# Reshaping a minibinder against a family 2 glycosyl transferase

Let's begin with the surface our binder covers. It is a mostly helical stretch of a family 2 glycosyl transferase from Bacteroidota, where tyrosines and aliphatic side chains lie among serines and charged residues.

Here is the target: MNCTEPFVSIIIPTYKDWQRLSLCLEALSKQTFPAENFEVIVVNNDPDDVVPTFISLPETWQIVSERKSGSYAARNRGLLLAKGEILGFTDSDCLPDKDWIYNAVSIFEERKCDRIAGDIQIFYEDDKRPTNAELYEKVFAFKQAETVNSIGACVTGNMFSKRYVFDKAGPFNEALFSGGDYEWAKRASESGFNIEYSEGVKIFHPARKTMQELAKKAKRVGGGTAHMLNGNKMAAIKDYLKTFEPASYTFHMLRCYGKELSIYQKAKVLLLRLYIRHTMNLEKLKVVFGKPANRT

And here is our starting minibinder, 80 residues long: MRRRDFEDIEEVLDFLEDNPDLSISEMEDVLRDFARRMGDLGNFRLYRSGKKMLFLLEVAREPGVPSDLIPFFLRRRYRR

Backbone model:
Amino acid sequence: MNCTEPFVSIIIPTYKDWQRLSLCLEALSKQTFPAENFEVIVVNNDPDDVVPTFISLPETWQIVSERKSGSYAARNRGLLLAKGEILGFTDSDCLPDKDWIYNAVSIFEERKCDRIAGDIQIFYEDDKRPTNAELYEKVFAFKQAETVNSIGACVTGNMFSKRYVFDKAGPFNEALFSGGDYEWAKRASESGFNIEYSEGVKIFHPARKTMQELAKKAKRVGGGTAHMLNGNKMAAIKDYLKTFEPASYTFHMLRCYGKELSIYQKAKVLLLRLYIRHTMNLEKLKVVFGKPANRT
Amino acid sequence: MRRRDFEDIEEVLDFLEDNPDLSISEMEDVLRDFARRMGDLGNFRLYRSGKKMLFLLEVAREPGVPSDLIPFFLRRRYRR
């Protein structure tokens, strides 16, 4: 019993992203963990998007479809099919490190933990010439050490869980299109299950390359959060004015994740941070004052 | 009805949990006001509790934790 590696199921939702998924699957084919001890379940959230011929899978891996809209519906479909006592989650645009599964399994065997949050490392399109947007993402995007160690939550872009956590806490809430990772984390925590962060459980995620991409995300977030103000125009104005207050979090993140940036690059990231906060809060203000929310 | 003269951090956390419509900035204002009042009254234990919650709120803000879920995570880490 103790000399048999546990079986692991890797669940990956995908939506109109076959090219990047093929790179993710290639990284999974090169895992150091024994191939007979894990499976990959890809859940295509658009059944009309036919699997391209350049996608080739081992017999033990599968691609299935989920018509119900939303990445959590897709992940739940994968959960129903998963055979592993350990469940791993990543996204179609991520590249797991070669020791990703091995290191997660090792932590479960060495420690009494129920869930593992892994490191999400941002990579550039061209390491020699990163854009300002890519540098910004290197400092701020997906810093799981911060969220796990400080508030005990993580995203499904890099998470492993014992099956019994899902057995007790239940599946993802399919009615949610955002925030479902944190909603499930709340239920898992309420059920008494702990989470540990591990730098060695690593995946790579592409940075947004352009200022337009960053601004688009900021507008989506600003518009989406405007509804939490329930039409309170004064709260929206107050939030907008807070754009210009110093943020200790910004300097903390630069200190921790900006070490390799030149002083000039750090200054650019600070200015970009102000721009992104301004874009987000201005959009929130506009939506509270009657603009339709940008959901794209 | 919004209560602003809380006597303990637990009452602040109860207020935040009972008012899921509060923005993150409004939660911050509640915590800052509590910490300021406790400092003015010389209750440095509660002053530090309020400041700790402000730090944790800042950590939750950046990754986009939904505002209605933040009080749950604050309470779990406060009692740690």

Every structure and binding verdict here comes from computation rather than measurement. Each variant is built on the running best and compared with it, and every swap is in the binder.

## Asp29Ser/Asp68Glu/Phe72Met

We start with Asp29Ser/Asp68Glu/Phe72Met, which scores far below the starting design. Originally, Asp29 in helix 2 forms a salt bridge with target Lys242. In helix 4, Phe72 lies against target Lys186, Ser189 and Glu190, while Asp68 has no steady partner. The variant cannot be placed reliably; losing the charge or the ring might be why.

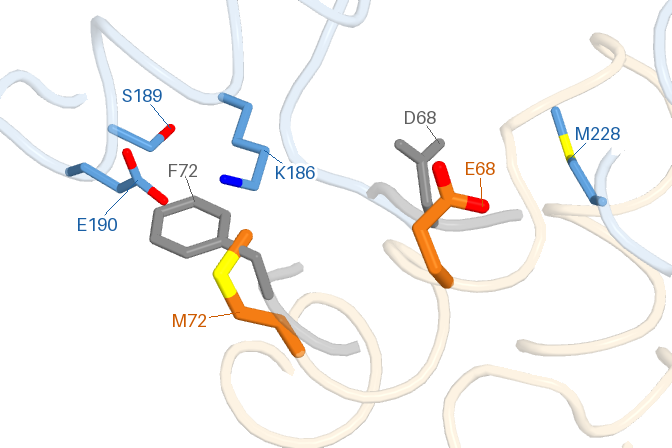
Phe72Met and Asp68Glu near target Lys186, Ser189, Glu190 and Met228, with old side chains gray, new ones orange and target residues blue. Here and below, any dashes link polar atoms that lie close in one sampled model; the discussion ignores those that don't recur across predictions.

## Asp29Glu/Glu62Tyr/Gly64Ser

With Asp29Glu/Glu62Tyr/Gly64Ser, predicted affinity decreases sharply. Position 29 stays acidic, but tyrosine cannot replace the salt bridge from Glu62, in helix 3, to target Arg273. Loop residue Gly64 only grazes target Tyr182 beforehand. With no dependable pose afterward, we can't apportion the loss.

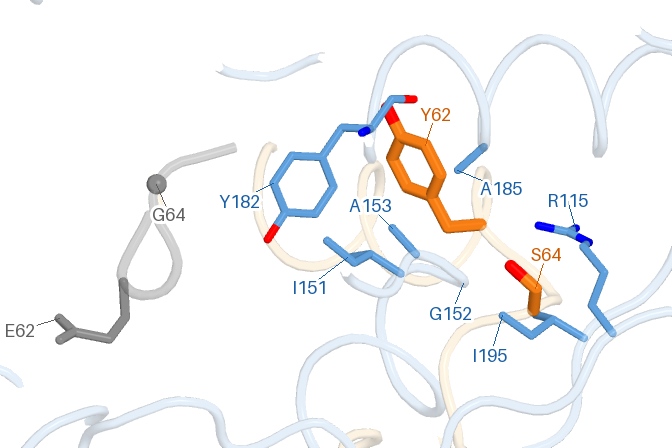
Glu62Tyr and Gly64Ser laid onto the earlier pose, with target Ile151, Ala153 and Tyr182.

## Asp29Gln/Val65Lys/Phe73Ile

Asp29Gln/Val65Lys/Phe73Ile is predicted to bind much worse. It neutralizes Asp29, puts a charge where loop residue Val65 meets target Tyr182, and removes the helix 4 ring that rests on target Ala153, Tyr182, Ala185 and Lys186. Any of these could explain why no convincing complex emerges.

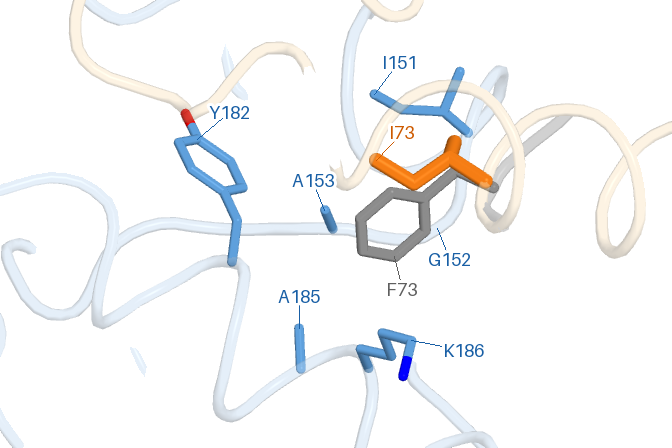
Phe73Ile superimposed on the earlier pose, with target Ala153, Tyr182, Ala185 and Lys186.

## Pro20Asp/Leu56Met/Leu69Pro

Next is Pro20Asp/Leu56Met/Leu69Pro, and predicted binding is greatly reduced. In the starting design, loop residue Pro20 makes no lasting contact, Leu56 in helix 3 touches target Ser150, and Leu69 leans on target Tyr182 and Glu183. Proline lacks a backbone amide hydrogen and may distort helix 4, though the variant's placement is too uncertain to tell.

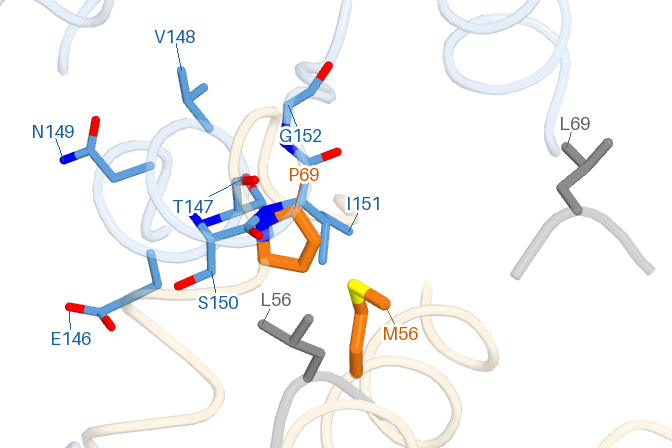
Leu56Met and Leu69Pro overlaid on the earlier pose, with target Glu146 through Gly152.

## Glu62Asp

Glu62Asp scores above the starting design and becomes the running best. Aspartate keeps the salt bridge to target Arg273 and the packing against target Tyr249, and adds a hydrogen bond to that tyrosine. Being one methylene shorter, it probably positions the same charge better. Elsewhere, binder Asp68 and Leu69 pick up target Met228 and Lys186 respectively, although binder Arg61 approaches the like-charged target Arg277.

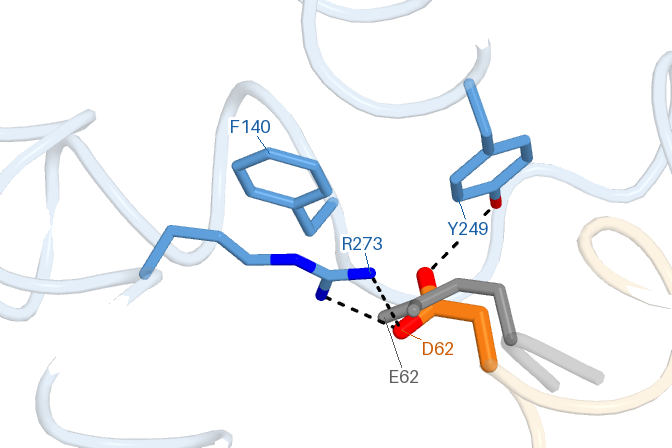
Glu62Asp with target Phe140, Tyr249 and Arg273.

## Ser25Asp/Gly64Gln/Phe72Trp

On that new background, Ser25Asp/Gly64Gln/Phe72Trp is predicted to be very harmful. Ser25, in helix 2, hydrogen bonds to target Asp239 and Lys242, so the swap brings an acid toward another acid. The loop also loses a flexible glycine, and the ring at 72 grows. We get no trustworthy pose, so contacts cannot identify the cause.

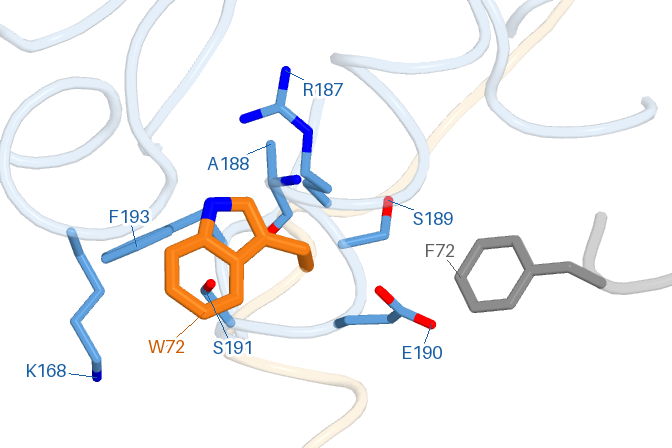
Phe72Trp laid onto the earlier pose, with target Arg187, Ser189, Glu190 and Phe193.

## Ser23Thr/Ser25Asp/Arg32Lys

Ser23Thr/Ser25Asp/Arg32Lys leaves predicted binding essentially unchanged, so we don't keep it. Loop residue Ser23 only skims the target, whereas Thr23 reaches target Met228, which binder Asp68 releases. Asp25 gains a salt bridge to target Lys284 but sits beside the negative target Asp239. In helix 2, Arg32 lies near the positive target Lys242, while Lys32 pairs with target Glu245. Perhaps gains and costs cancel.

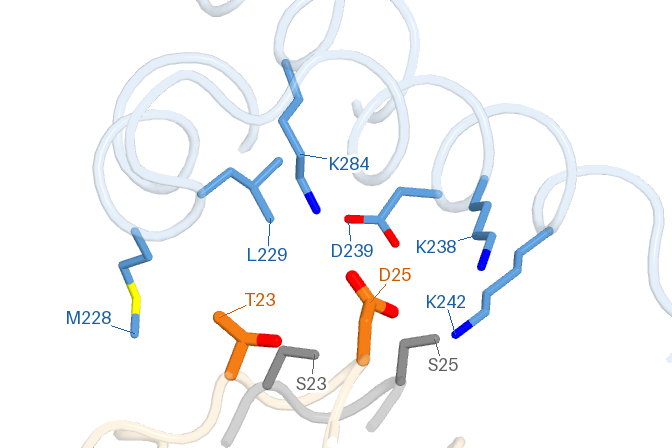
Ser25Asp and Ser23Thr with target Met228, Asp239, Lys242 and Lys284.

## Ser23Thr/Ala60Met/Pro63Asn

With Ser23Thr/Ala60Met/Pro63Asn, predicted affinity increases, and all three swaps join the running best. Thr23 again takes over target Met228 from binder Asp68. In helix 3, Met60 settles against target Ile151, which alanine hardly reaches, and Asn63 retains proline's contact with target Thr147. Binder Arg76 gains a hydrogen bond to target Ser189, while binder Phe73 loses target Ala185. Better hydrophobic coverage is a plausible reason, but the credit belongs to the group.

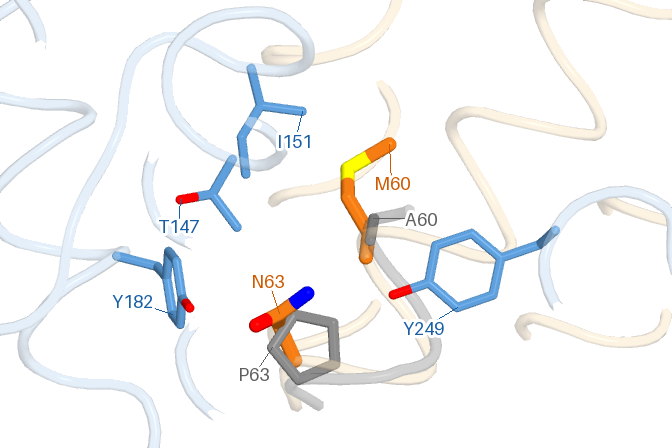
Pro63Asn and Ala60Met with target Thr147, Ile151, Tyr182 and Tyr249.

## Gly64Gln

Gly64Gln alone is predicted to bind better, and we carry it forward. Glycine has no steady contact here, whereas glutamine extends to target Val221, probably adding useful packing. Binder Val59 gains target Ile151, Thr23 shifts from target Met228 to Leu229, and Ser25 trades a hydrogen bond with target Lys242 for packing. Notice that this swap also belonged to a poorly scoring trio: a group's result needn't apply to each member.

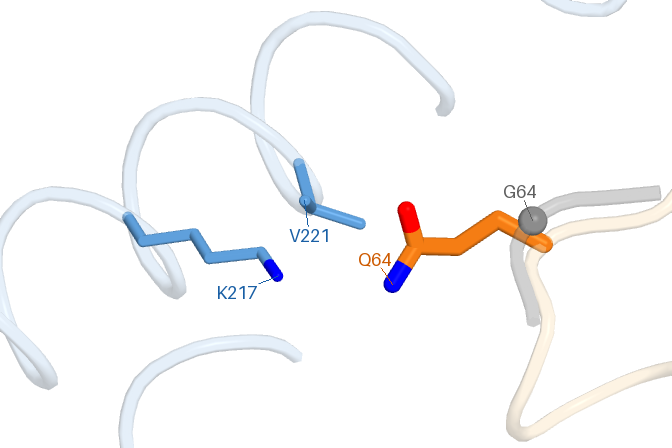
Gly64Gln with target Lys217 and Val221.

## Arg32Lys

Arg32Lys is predicted to be harmless but brings no gain, so arginine stays. On this background, either side chain forms a salt bridge with target Glu245 while lying near target Lys242. The site seems indifferent to which supplies the positive charge.

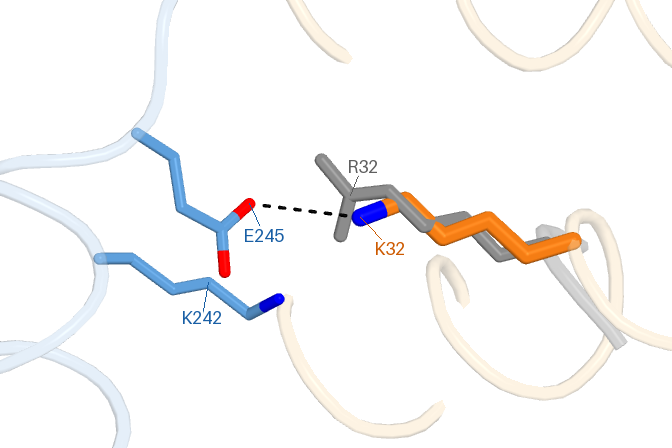
Arg32Lys with target Lys242 and Glu245.

## Phe73Ala

Now Phe73Ala, which scores far below the running best. The phenyl ring spans target Ile151, Ala153, Tyr182, Ala185 and Lys186; alanine retains only Ile151. Other contacts rearrange: binder Arg61 gains a salt bridge to target Asp239, for instance, while Arg32 loses its bridge to target Glu245. This single swap isolates the position, and the likeliest explanation is that a methyl group leaves a largely hydrophobic patch unfilled.

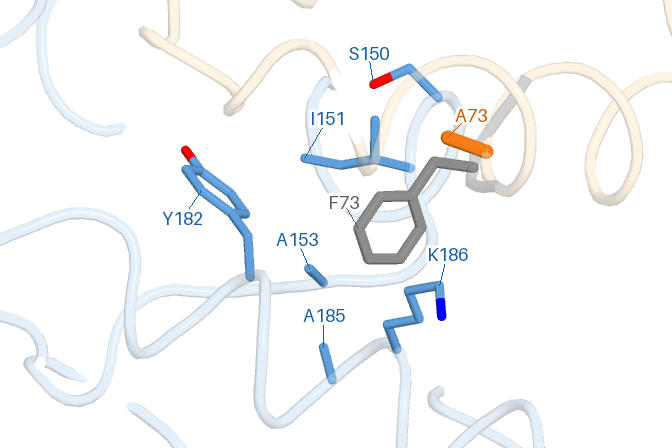
Phe73Ala with target Ile151, Ala153, Tyr182, Ala185 and Lys186.

## Thr23Val/Asn63Gln/Leu69Tyr

For Thr23Val/Asn63Gln/Leu69Tyr, predicted binding is strongly reduced. In the running best, Thr23 touches target Leu229, Asn63 meets target Ile151, and Leu69 sits against target Tyr182 and Glu183. Tyrosine might be too bulky there, but without a reliable pose that remains a guess.

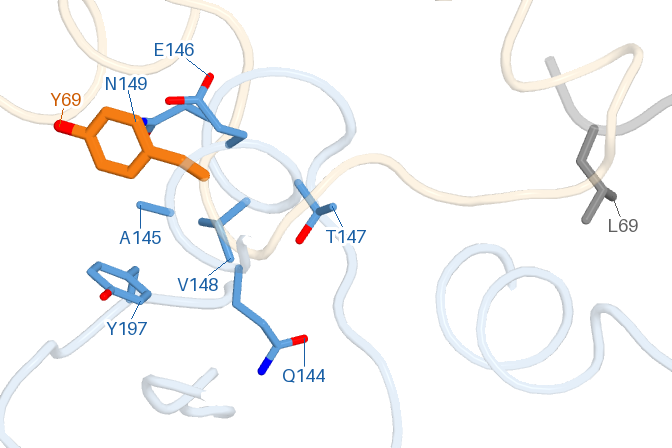
Leu69Tyr overlaid on the earlier pose, with target Gln144 through Asn149 and Tyr197.

## Ser25Ala

Ser25Ala scores about level with the running best, which we retain. Alanine gives up the hydrogen bond to target Asp239 but still touches target Lys242, and binder Glu28 adds packing against that lysine. The hydroxyl therefore looks dispensable.

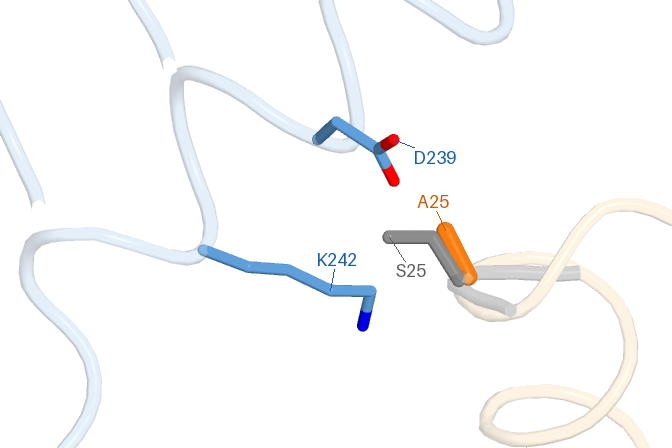
Ser25Ala with target Asp239 and Lys242.

## Ser25Asp/Ser67Val/Phe72Trp

With Ser25Asp/Ser67Val/Phe72Trp, predicted binding is roughly unchanged, and the swaps are not adopted. Asp25 exchanges serine's hydrogen bond to target Asp239 for a close approach of like charges, possibly offset by salt bridges to target Lys242 and Lys284. In helix 4, Val67 loses serine's faint touch on target Met228. Trp72 keeps phenylalanine's packing and adds a hydrogen bond to target Glu190, so a larger ring can apparently fit.

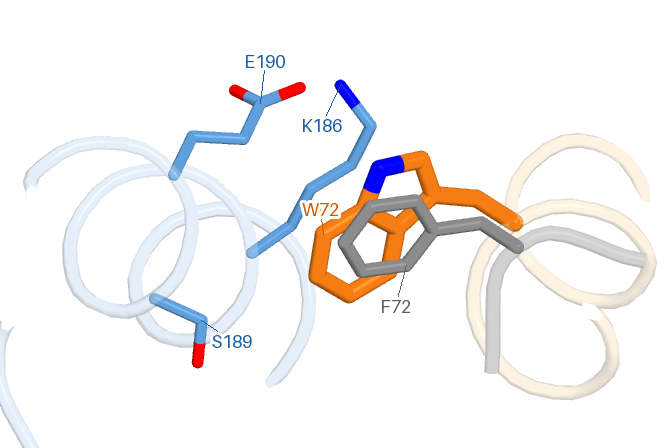
Phe72Trp with target Lys186, Ser189 and Glu190.

## Ser23Thr/Ala60Met/Glu62Asp/Pro63Asn/Gly64Gln together

These five swaps give our overall best design. Its modelled interface is confident, and it is predicted to bind far better than the start.

Here is its sequence: MRRRDFEDIEEVLDFLEDNPDLTISEMEDVLRDFARRMGDLGNFRLYRSGKKMLFLLEVMRDNQVPSDLIPFFLRRRYRR

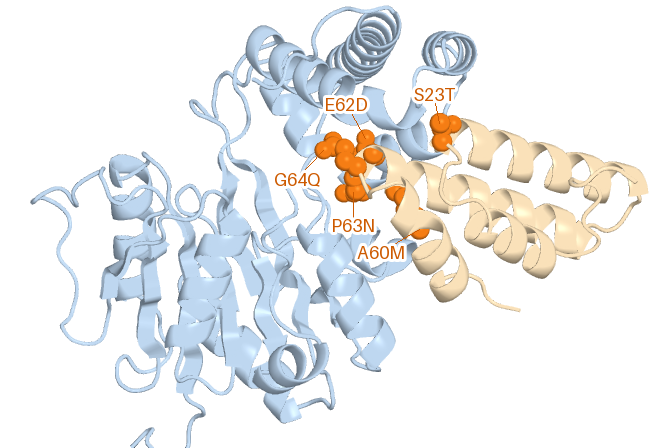
The whole final complex, with the target pale blue, the binder pale orange and side chains that differ from the start as orange spheres.

## What this target wants from a binder

The predictions favor a large hydrophobic side chain, here phenylalanine, at binder position 73, covering the patch around target Ile151 and Tyr182. Binder Val65, Pro66 and Leu69 add to the packing on that tyrosine, and position 72 appears to accept phenylalanine or tryptophan.

They also favor a short acid at 62, facing target Tyr249 and Arg273, and glutamine over glycine at 64, reaching target Val221. Binder Thr23, Met60 and Asn63 are supported as a set. In helix 2, Glu28 and Asp29 pair with target Lys242, while alanine at 25 and lysine at 32 are tolerated.

The clearest thing to avoid is cutting binder Phe73 down to alanine. Be cautious, too, about replacing binder Asp29 or Leu69: every variant that does so is predicted to bind far worse, although each carries other swaps that could be responsible.